# An antibody Fv against a Halobacillus heavy-metal-associated domain

The surface this antibody covered was a helix of the target, the loop leading into it, a neighbouring strand and the end of a second helix. The target was a heavy-metal-associated domain-containing protein from an unclassified Halobacillus. Every structure and binding effect we discuss here was computed, and none was measured.

Here is the target: MKEMTLKVKEITGPSDKDIITDNLAAVWGVRSTKVNAPLGEVTISYNEEAASRVDIEQAVKNAGFTLI

And here is the starting Fv: VH: EVKLVESGGGLVQPGGSLRLSCATSGFTFGDHLMAWVRQPPGKALEWLAFIWSKLSDSTTDYSASVKGRFTISRDNSQSILYLQMNTLRAEDSATYYCARWPSYKNPDSYWGQGTLVTVSA VL: QVLMTQTPLSLPVSLGDQASISCRSSQSLLTSKGFSALEWYLQKPGQSPKLLIYKASNRASGVPDRFSGSGSGTDFTLKISRVEAEDLGVYYCFQGRYQDATFGGGTKLEIK

Computed backbone of the complex, before any changes:
Amino acid sequence: MKEMTLKVKEITGPSDKDIITDNLAAVWGVRSTKVNAPLGEVTISYNEEAASRVDIEQAVKNAGFTLI
Amino acid sequence: EVKLVESGGGLVQPGGSLRLSCATSGFTFGDHLMAWVRQPPGKALEWLAFIWSKLSDSTTDYSASVKGRFTISRDNSQSILYLQMNTLRAEDSATYYCARWPSYKNPDSYWGQGTLVTVSA
Amino acid sequence: QVLMTQTPLSLPVSLGDQASISCRSSQSLLTSKGFSALEWYLQKPGQSPKLLIYKASNRASGVPDRFSGSGSGTDFTLKISRVEAEDLGVYYCFQGRYQDATFGGGTKLEIK
């Protein structure tokens, strides 16, 4: 298990947290997602044998959000 | 059958504190977004707080009207949602509802019957 | 911060009429996934609220098909094709797009 934190441009409300979490939960190996909207931070706990950093970053982009 | 039952309301003086509880059953409590919403007598609904699922590390969101005074929390082992209310004011007088809130993955919604809080000298 | 304006405040109807309730948001509720983060709730007299519509147009489980939601962005409408006695109460729209999440002021559906 590893943990990583991504900086995400503009998280404005509950629907954004919902969308980000749902898209990350669909990635095989993601265990949990913590969204800190004021700081623009998304912290992911994941099984590194099942998911790569690139897979996780792509899921955030696919959810419609910009990584910083 | 999904069931939510609020308790802990009552009469309290300004500046006082109350802790509301919401006992839940009939669903996997830790998997769901939960909310507190209040309604002053004869007035509109007001959202107060969210507490997110275990998948979202139970993070919280607060309305500006209660941030710093109220704390939402959950006990996933007992399936109980809480609202700790501190520094109560007359304008906090309302019926307080707990609810299982619709989310992107789980769009169903269920509300308790509400518990009345009256803040009066 | 996001103002949700409902019209009318009171809507008297006869049973069997069509009813139309408007909700207007001061900012767009459109999400990155192309849906609007807009819900409709009904609070019947003496009861807690119940969800009718989510994502502006999706009926919640068990909600009759005489209820329909439409609109996108800032302007939303809830329609009831044939009002029944069980439909009476106060209707609220709700936005979850922006923090703080907010309800509209309510529209009371009542018999003429």
């Amino acid at each position: 298990m590893k943990e990583m934190t991504l900086k995400v441009k503009e998280i404005t409300g509950p629907s954004d947290k919902d969308i980000i979490t749902d898209n990350l939960a669909a990635v095989w190996g993601v265990r949990s997602t913590k969204v800190n909207a004021p700081l623009g931070e998304v912290t992911i706990s994941y099984n590194e044998e099942a998911a790569s950093r690139v897979d996780i970053e792509q899921a955030v982009k696919n959810a419609g959000f910009t990584l910083i | 059958e999904v069931k939510l039952v609020e308790s802990g309301g009552g009469l309290v003086q300004p500046g006082g504190s109350l802790r509301l509880s919401c006992a839940t059953s009939g669903f996997t409590f830790g998997d769901h977004l939960m909310a507190w919403v209040r309604q002053p007598p004869g007035k509109a609904l007001e959202w107060l707080a969210f507490i997110w699922s275990k998948l979202s590390d139970s993070t919280t969101d607060y309305s500006a009207s209660v941030k710093g005074r109220f704390t939402i929390s959950r006990d996933n082992s007992q399936s109980i949602l809480y609202l700790q209310m501190n520094t109560l004011r007359a304008e906090d007088s309302a019926t307080y509802y707990c609810a299982r809130w619709p989310s992107y993955k789980n769009p169903d919604s269920y509300w308790g019957q509400g518990t009345l809080v009256t803040v009066s000298a | 911060q996001v103002l949700m304006t409902q019209t009318p405040l009171s809507l008297p109807v006869s049973l069997g009429d069509q009813a139309s309730i408007s909700c207007r948001s001061s900012q767009s509720l459109l999400t990155s996934k192309g849906f609007s983060a807009l819900e409709w709730y009904l609070q019947k007299p003496g009861q807690s609220p119940k969800l009718l519509i989510y994502k502006a147009s999706n009926r919640a489980s068990g909600v009759p098909d005489r209820f329909s939601g439409s609109g996108s962005g800032t302007d939303f409408t809830l329609k009831i094709s044939r009002v029944e006695a069980e439909d009476l109460g106060v209707y609220y729209c709700f936005q979850g797009r922006y923090q703080d999440a907010t309800f509209g002021g309510g529209t009371k559906l009542e018999i003429k």

H: and L: mark the antibody's heavy and light chains, each numbered sequentially, and residues without a prefix belong to the target. At the outset, CDR-H2 lay against P14, K17 and the strand at T33 and K34. CDR-H3 reached D18 and D22, CDR-L1 covered I19, and CDR-L3 followed T12 through D16. A script chose the mutations, and each variant was compared with the parent sequence, meaning the best design up to that point.

## CDR-H2 and CDR-L3 around P14

For the H:W52→S variant, predicted binding deteriorated sharply. The CDR-H2 tryptophan had rested against P14, K17 and D18, and with serine the complex could no longer be modelled reliably. Presumably so small a side chain could not replace that broad ring.

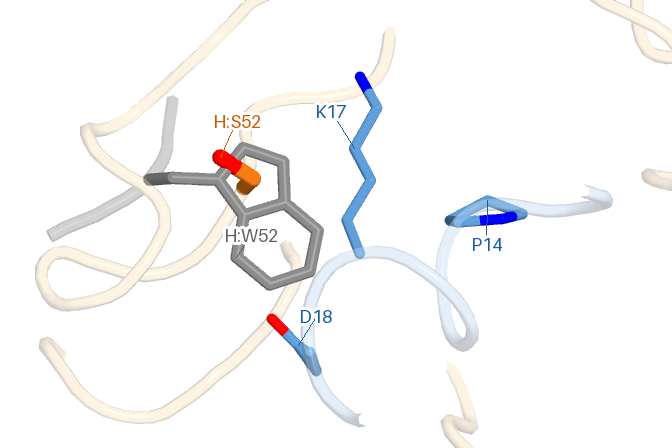
H:W52→S beside P14, K17 and D18, with the old side chain gray, the new one orange and target residues blue. In every panel, a dashed line is a polar contact in that particular model; the description keeps to bonds found in a majority of the models.

With L:R97→F in place, the target was predicted to be engaged far worse than by the parent sequence. This CDR-L3 arginine had hydrogen-bonded to T12 and formed a salt bridge with D16. A phenylalanine side chain can do neither, and the variant's placement was uncertain.

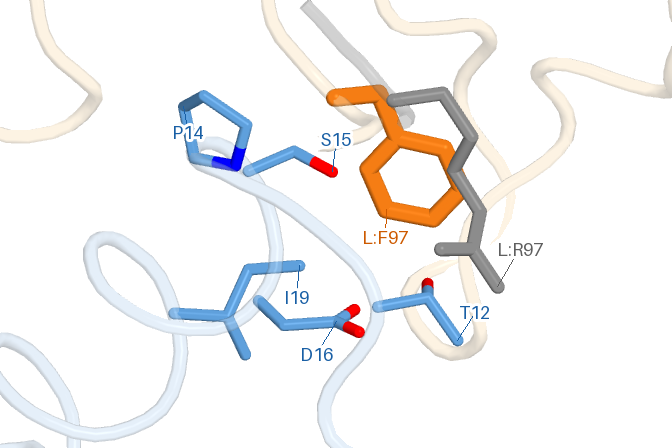
L:R97→F, laid onto the earlier design's pose, near T12, S15 and D16.

The L:R97→Y change seemed to hurt modelled binding badly too, again leaving no dependable complex. Tyrosine offers a hydroxyl but no positive charge, so the two aromatic variants suggested that pairing with D16 mattered.

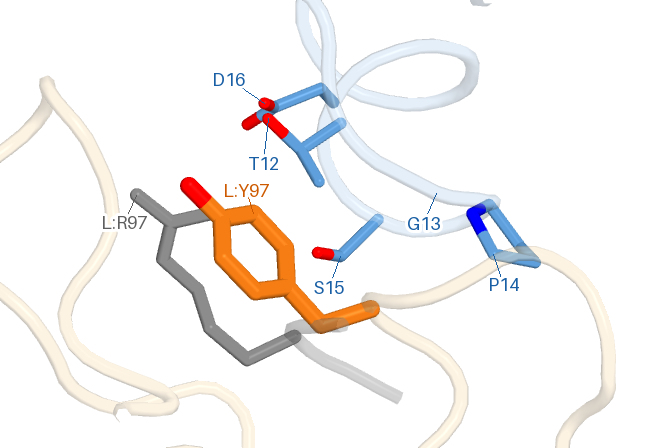
L:R97→Y beside the target stretch from T12 to D16.

For H:F50→I/L:G96→M, expected binding fell steeply. The CDR-H2 phenylalanine had leaned on P14, while the CDR-L3 glycine made a main-chain hydrogen bond with S15. With two mutations and no trustworthy structure, we could not divide the blame.

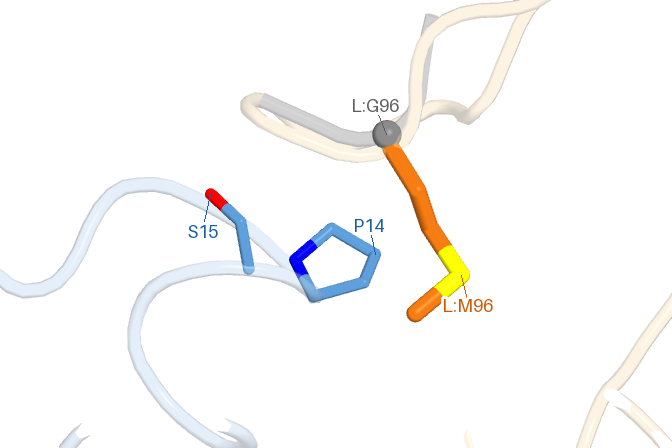
L:G96→M, laid onto the earlier design's pose, near P14 and S15.

With L:G96→S, the Fv was predicted to engage the target better, and this became the parent sequence. Serine kept the main-chain bond with S15 and added another hydrogen bond to it, although H:Y104 stopped packing against D18 and I19. A small polar residue apparently suited this close approach to the start of the helix.

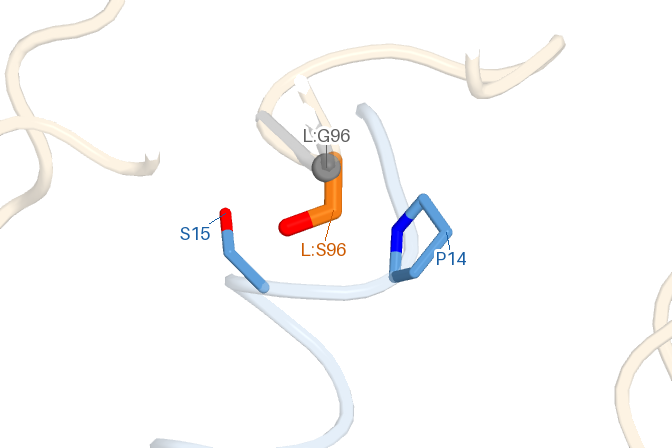
L:G96→S next to P14 and S15.

The H:L55→I/L:S96→L change seemed to do great harm to computed binding. The parent had a backbone bond from H:L55 to T33 and the bonds from L:S96 to S15, but the variant found no convincing position. Leucine may have crowded S15, or the branched isoleucine may have disturbed CDR-H2.

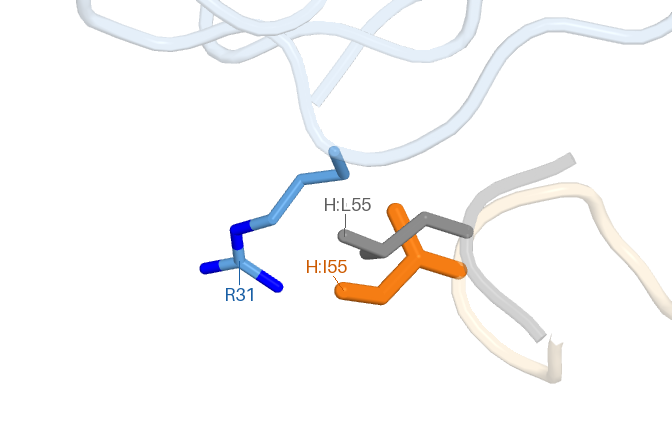
H:L55→I, laid onto the earlier design's pose, near R31.

## The helix face and the loops against it

For H:S103→E/L:A101→L, binding probably deteriorated a great deal. The CDR-H3 serine had only grazed D18, and glutamate brought a negative charge close to that aspartate. In CDR-L3, leucine reached P14 where alanine had made no lasting contact, and H:Y104 regained its packing on D18. Repulsion was a plausible cause, though neither mutation was tested alone.

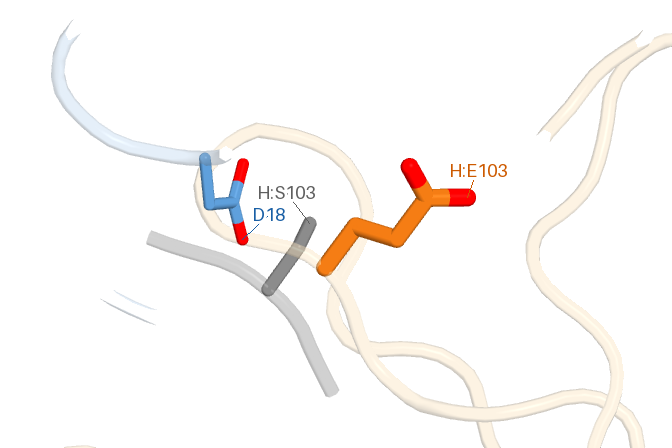
H:S103→E near D18.

With H:F50→I alone, the target was predicted to be held far less well, and no reliable complex emerged. This mutation was therefore damaging without any methionine at L:96. Isoleucine is hydrophobic too, so P14 seemed to need the flat face or the reach of the ring.

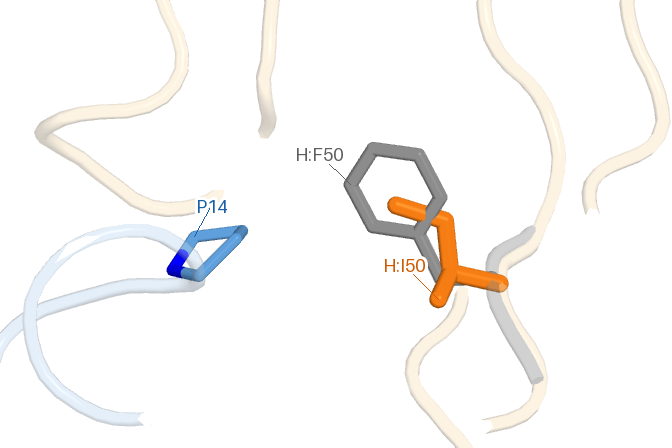
H:F50→I beside P14.

The L:F35→L change seemed to hurt predicted binding severely. The CDR-L1 phenylalanine had covered I19, whereas leucine made no sustained contact with the target. H:Y104 packed against D18 and I19 again, but apparently could not make up for the missing ring.

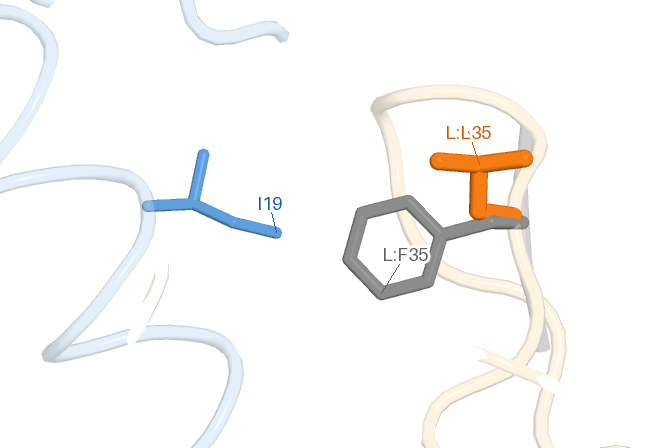
L:F35→L beside I19.

For H:K105→R/L:A101→P, predicted binding improved, and both mutations entered the parent sequence. The CDR-H3 lysine had simply lain against D22, while arginine added a salt bridge and a hydrogen bond to its backbone. Proline touched P14, which alanine had not steadily done. Either the charge pairing or the added nonpolar contact could have been responsible.

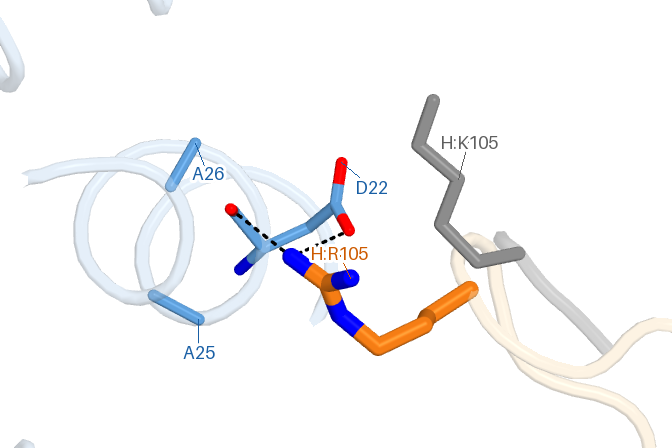
H:K105→R near D22, A25 and A26.

## CDR-L3 along the T12 loop

With L:Y98→I in place, modelled engagement was far poorer than the parent's. Tyrosine had packed against T12, and isoleucine only brushed T12 and G13. L:R97 gained backbone hydrogen bonds to both, yet these seemed a poor exchange for the aromatic contact.

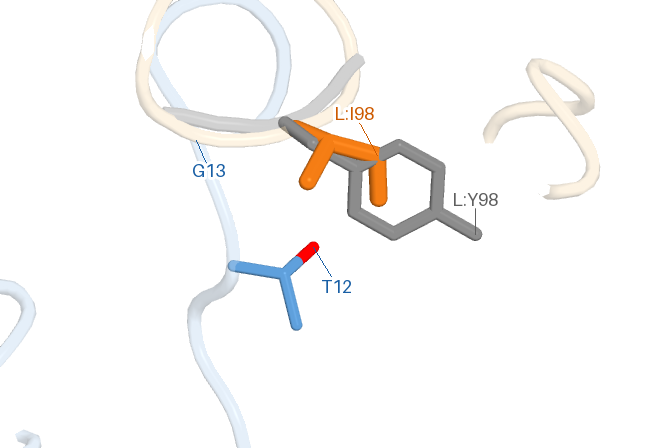
L:Y98→I beside T12 and G13.

The L:Q99→F change seemed to help predicted binding greatly, and it was carried forward. Glutamine had contributed only a main-chain bond to T12. Phenylalanine kept that bond and settled against T12, G13, P14, K17 and A37, while L:S96 also came to touch P14. The ring probably filled a patch whose nonpolar atoms glutamine had left uncovered.

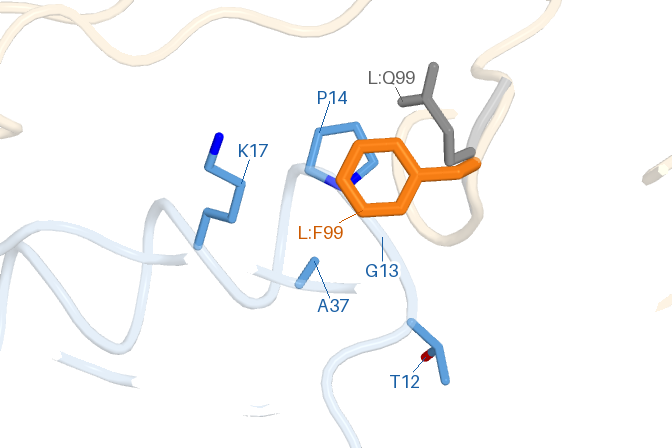
L:Q99→F among T12, G13, P14, K17 and A37.

For L:F99→E, expected binding declined. The main-chain bond to T12 survived, but the ring's contacts vanished, as did the one between L:S96 and P14. Glutamate formed no salt bridge with nearby K17, which supported the idea that this spot rewarded packing.

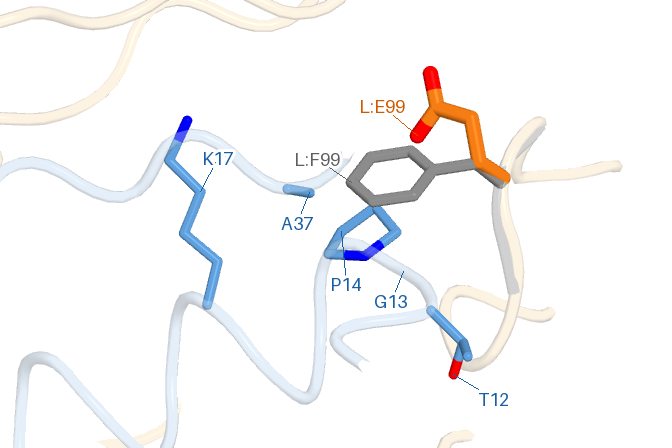
L:F99→E among T12, G13, P14, K17 and A37.

## The strand edge and the acidic side of the helix

With H:L55→Y, the target was predicted to be engaged about as well as before, so the parent sequence stayed. Leucine and tyrosine made the same backbone bond to T33, an interaction that need not depend much on the side chain.

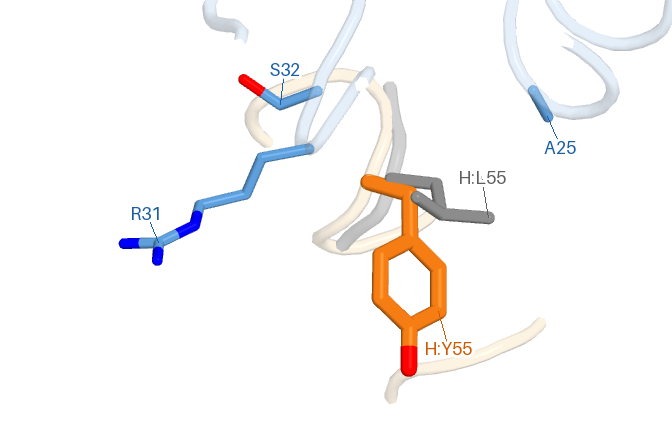
H:L55→Y near A25, R31 and S32.

The H:Y104→N change seemed to do next to nothing to computed binding, and it was not kept. Asparagine preserved the backbone hydrogen bond to D18 and the contact with D22. It also packed against D18, and H:S56 gained a hydrogen bond to T21. On this polar face, a ring appeared dispensable.

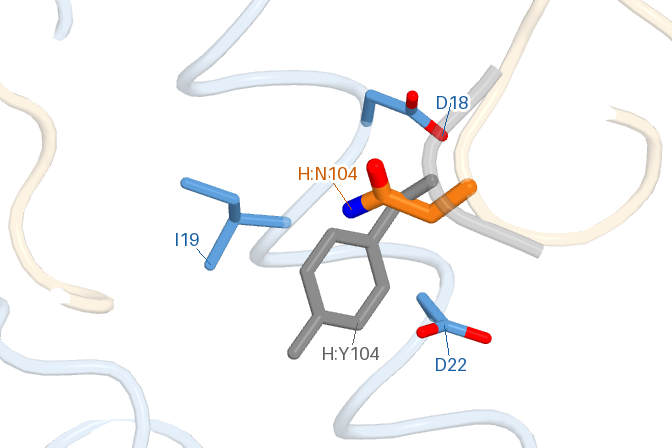
H:Y104→N near D18, I19 and D22.

## The light chain at the start of the helix

For L:R97→K/L:F99→Q, binding probably weakened. Lysine kept arginine's bonds to T12 and D16 and added backbone bonds to T12 and G13. Glutamine retained only the main-chain bond to T12, and L:S96 lost touch with P14. Given the earlier results at L:99, the missing ring was the likelier cause, although lysine was never tested alone.

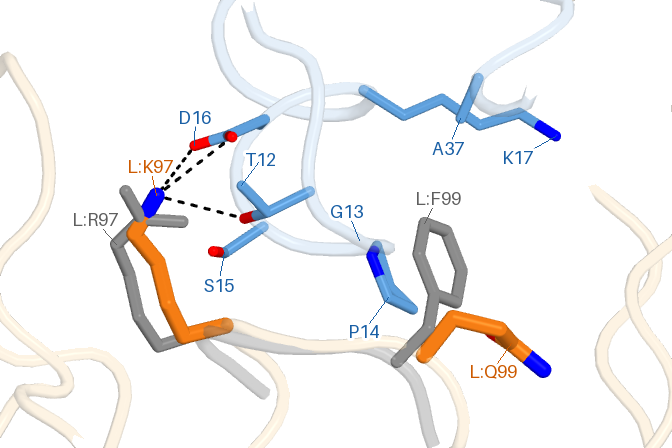
L:R97→K/L:F99→Q along T12 to K17, with A37 nearby.

With L:A37→I, predicted engagement was worse than the parent's. This CDR-L1 alanine had scarcely reached S15, and isoleucine pressed against it. L:K33 gained contact with A63 but lost its hydrogen bond to N23, while L:F35 lost I19 and L:F99 lost K17. The extra bulk may have pushed those neighbours out of place.

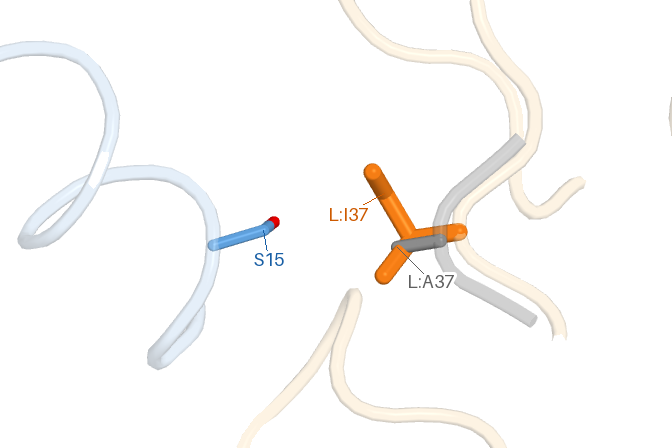
L:A37→I beside S15.

## The interface as a whole

The best design overall carried H:K105→R/L:G96→S/L:Q99→F/L:A101→P. It was predicted to bind far better than the starting Fv, with a confidently modelled interface.

Its sequence was: VH: EVKLVESGGGLVQPGGSLRLSCATSGFTFGDHLMAWVRQPPGKALEWLAFIWSKLSDSTTDYSASVKGRFTISRDNSQSILYLQMNTLRAEDSATYYCARWPSYRNPDSYWGQGTLVTVSA VL: QVLMTQTPLSLPVSLGDQASISCRSSQSLLTSKGFSALEWYLQKPGQSPKLLIYKASNRASGVPDRFSGSGSGTDFTLKISRVEAEDLGVYYCFQSRYFDPTFGGGTKLEIK

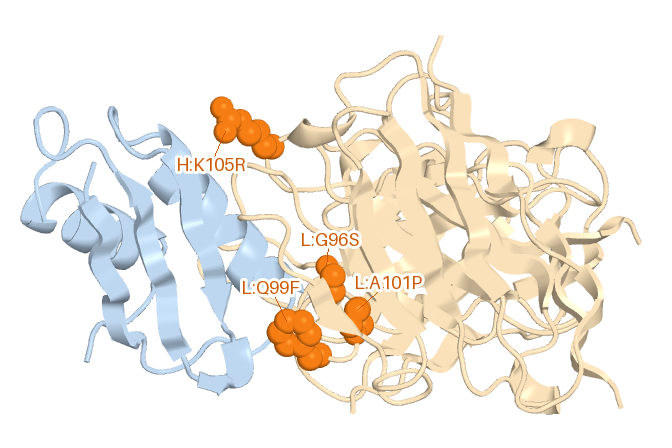
The whole final complex, with the target pale blue, the binder pale orange and side chains that differ from the start as orange spheres.

So what did this target want? Above all, the predictions favored aromatic side chains around the T12 loop and the adjoining helix: H:F50 and H:W52 on P14, L:Y98 on T12, L:F99 between the loop, K17 and A37, and L:F35 on I19. They also favored a positive charge at L:97 facing D16, and serine over glycine at L:96 beside S15. Arginine at H:105, by D22, and proline at L:101, by P14, were favored as a pair.

H:55 and H:104 bonded through their backbones and tolerated tyrosine and asparagine, respectively. The contacts of H:D57, H:T59 and H:D61 with K17 and K34 persisted but were never tested.

The predictions argued against trading the key rings for aliphatic or polar side chains, replacing L:R97 with an aromatic residue, or adding bulk at L:37. More tentatively, since the evidence came from double mutations, they also discouraged a large residue at L:96 and an acidic one facing D18.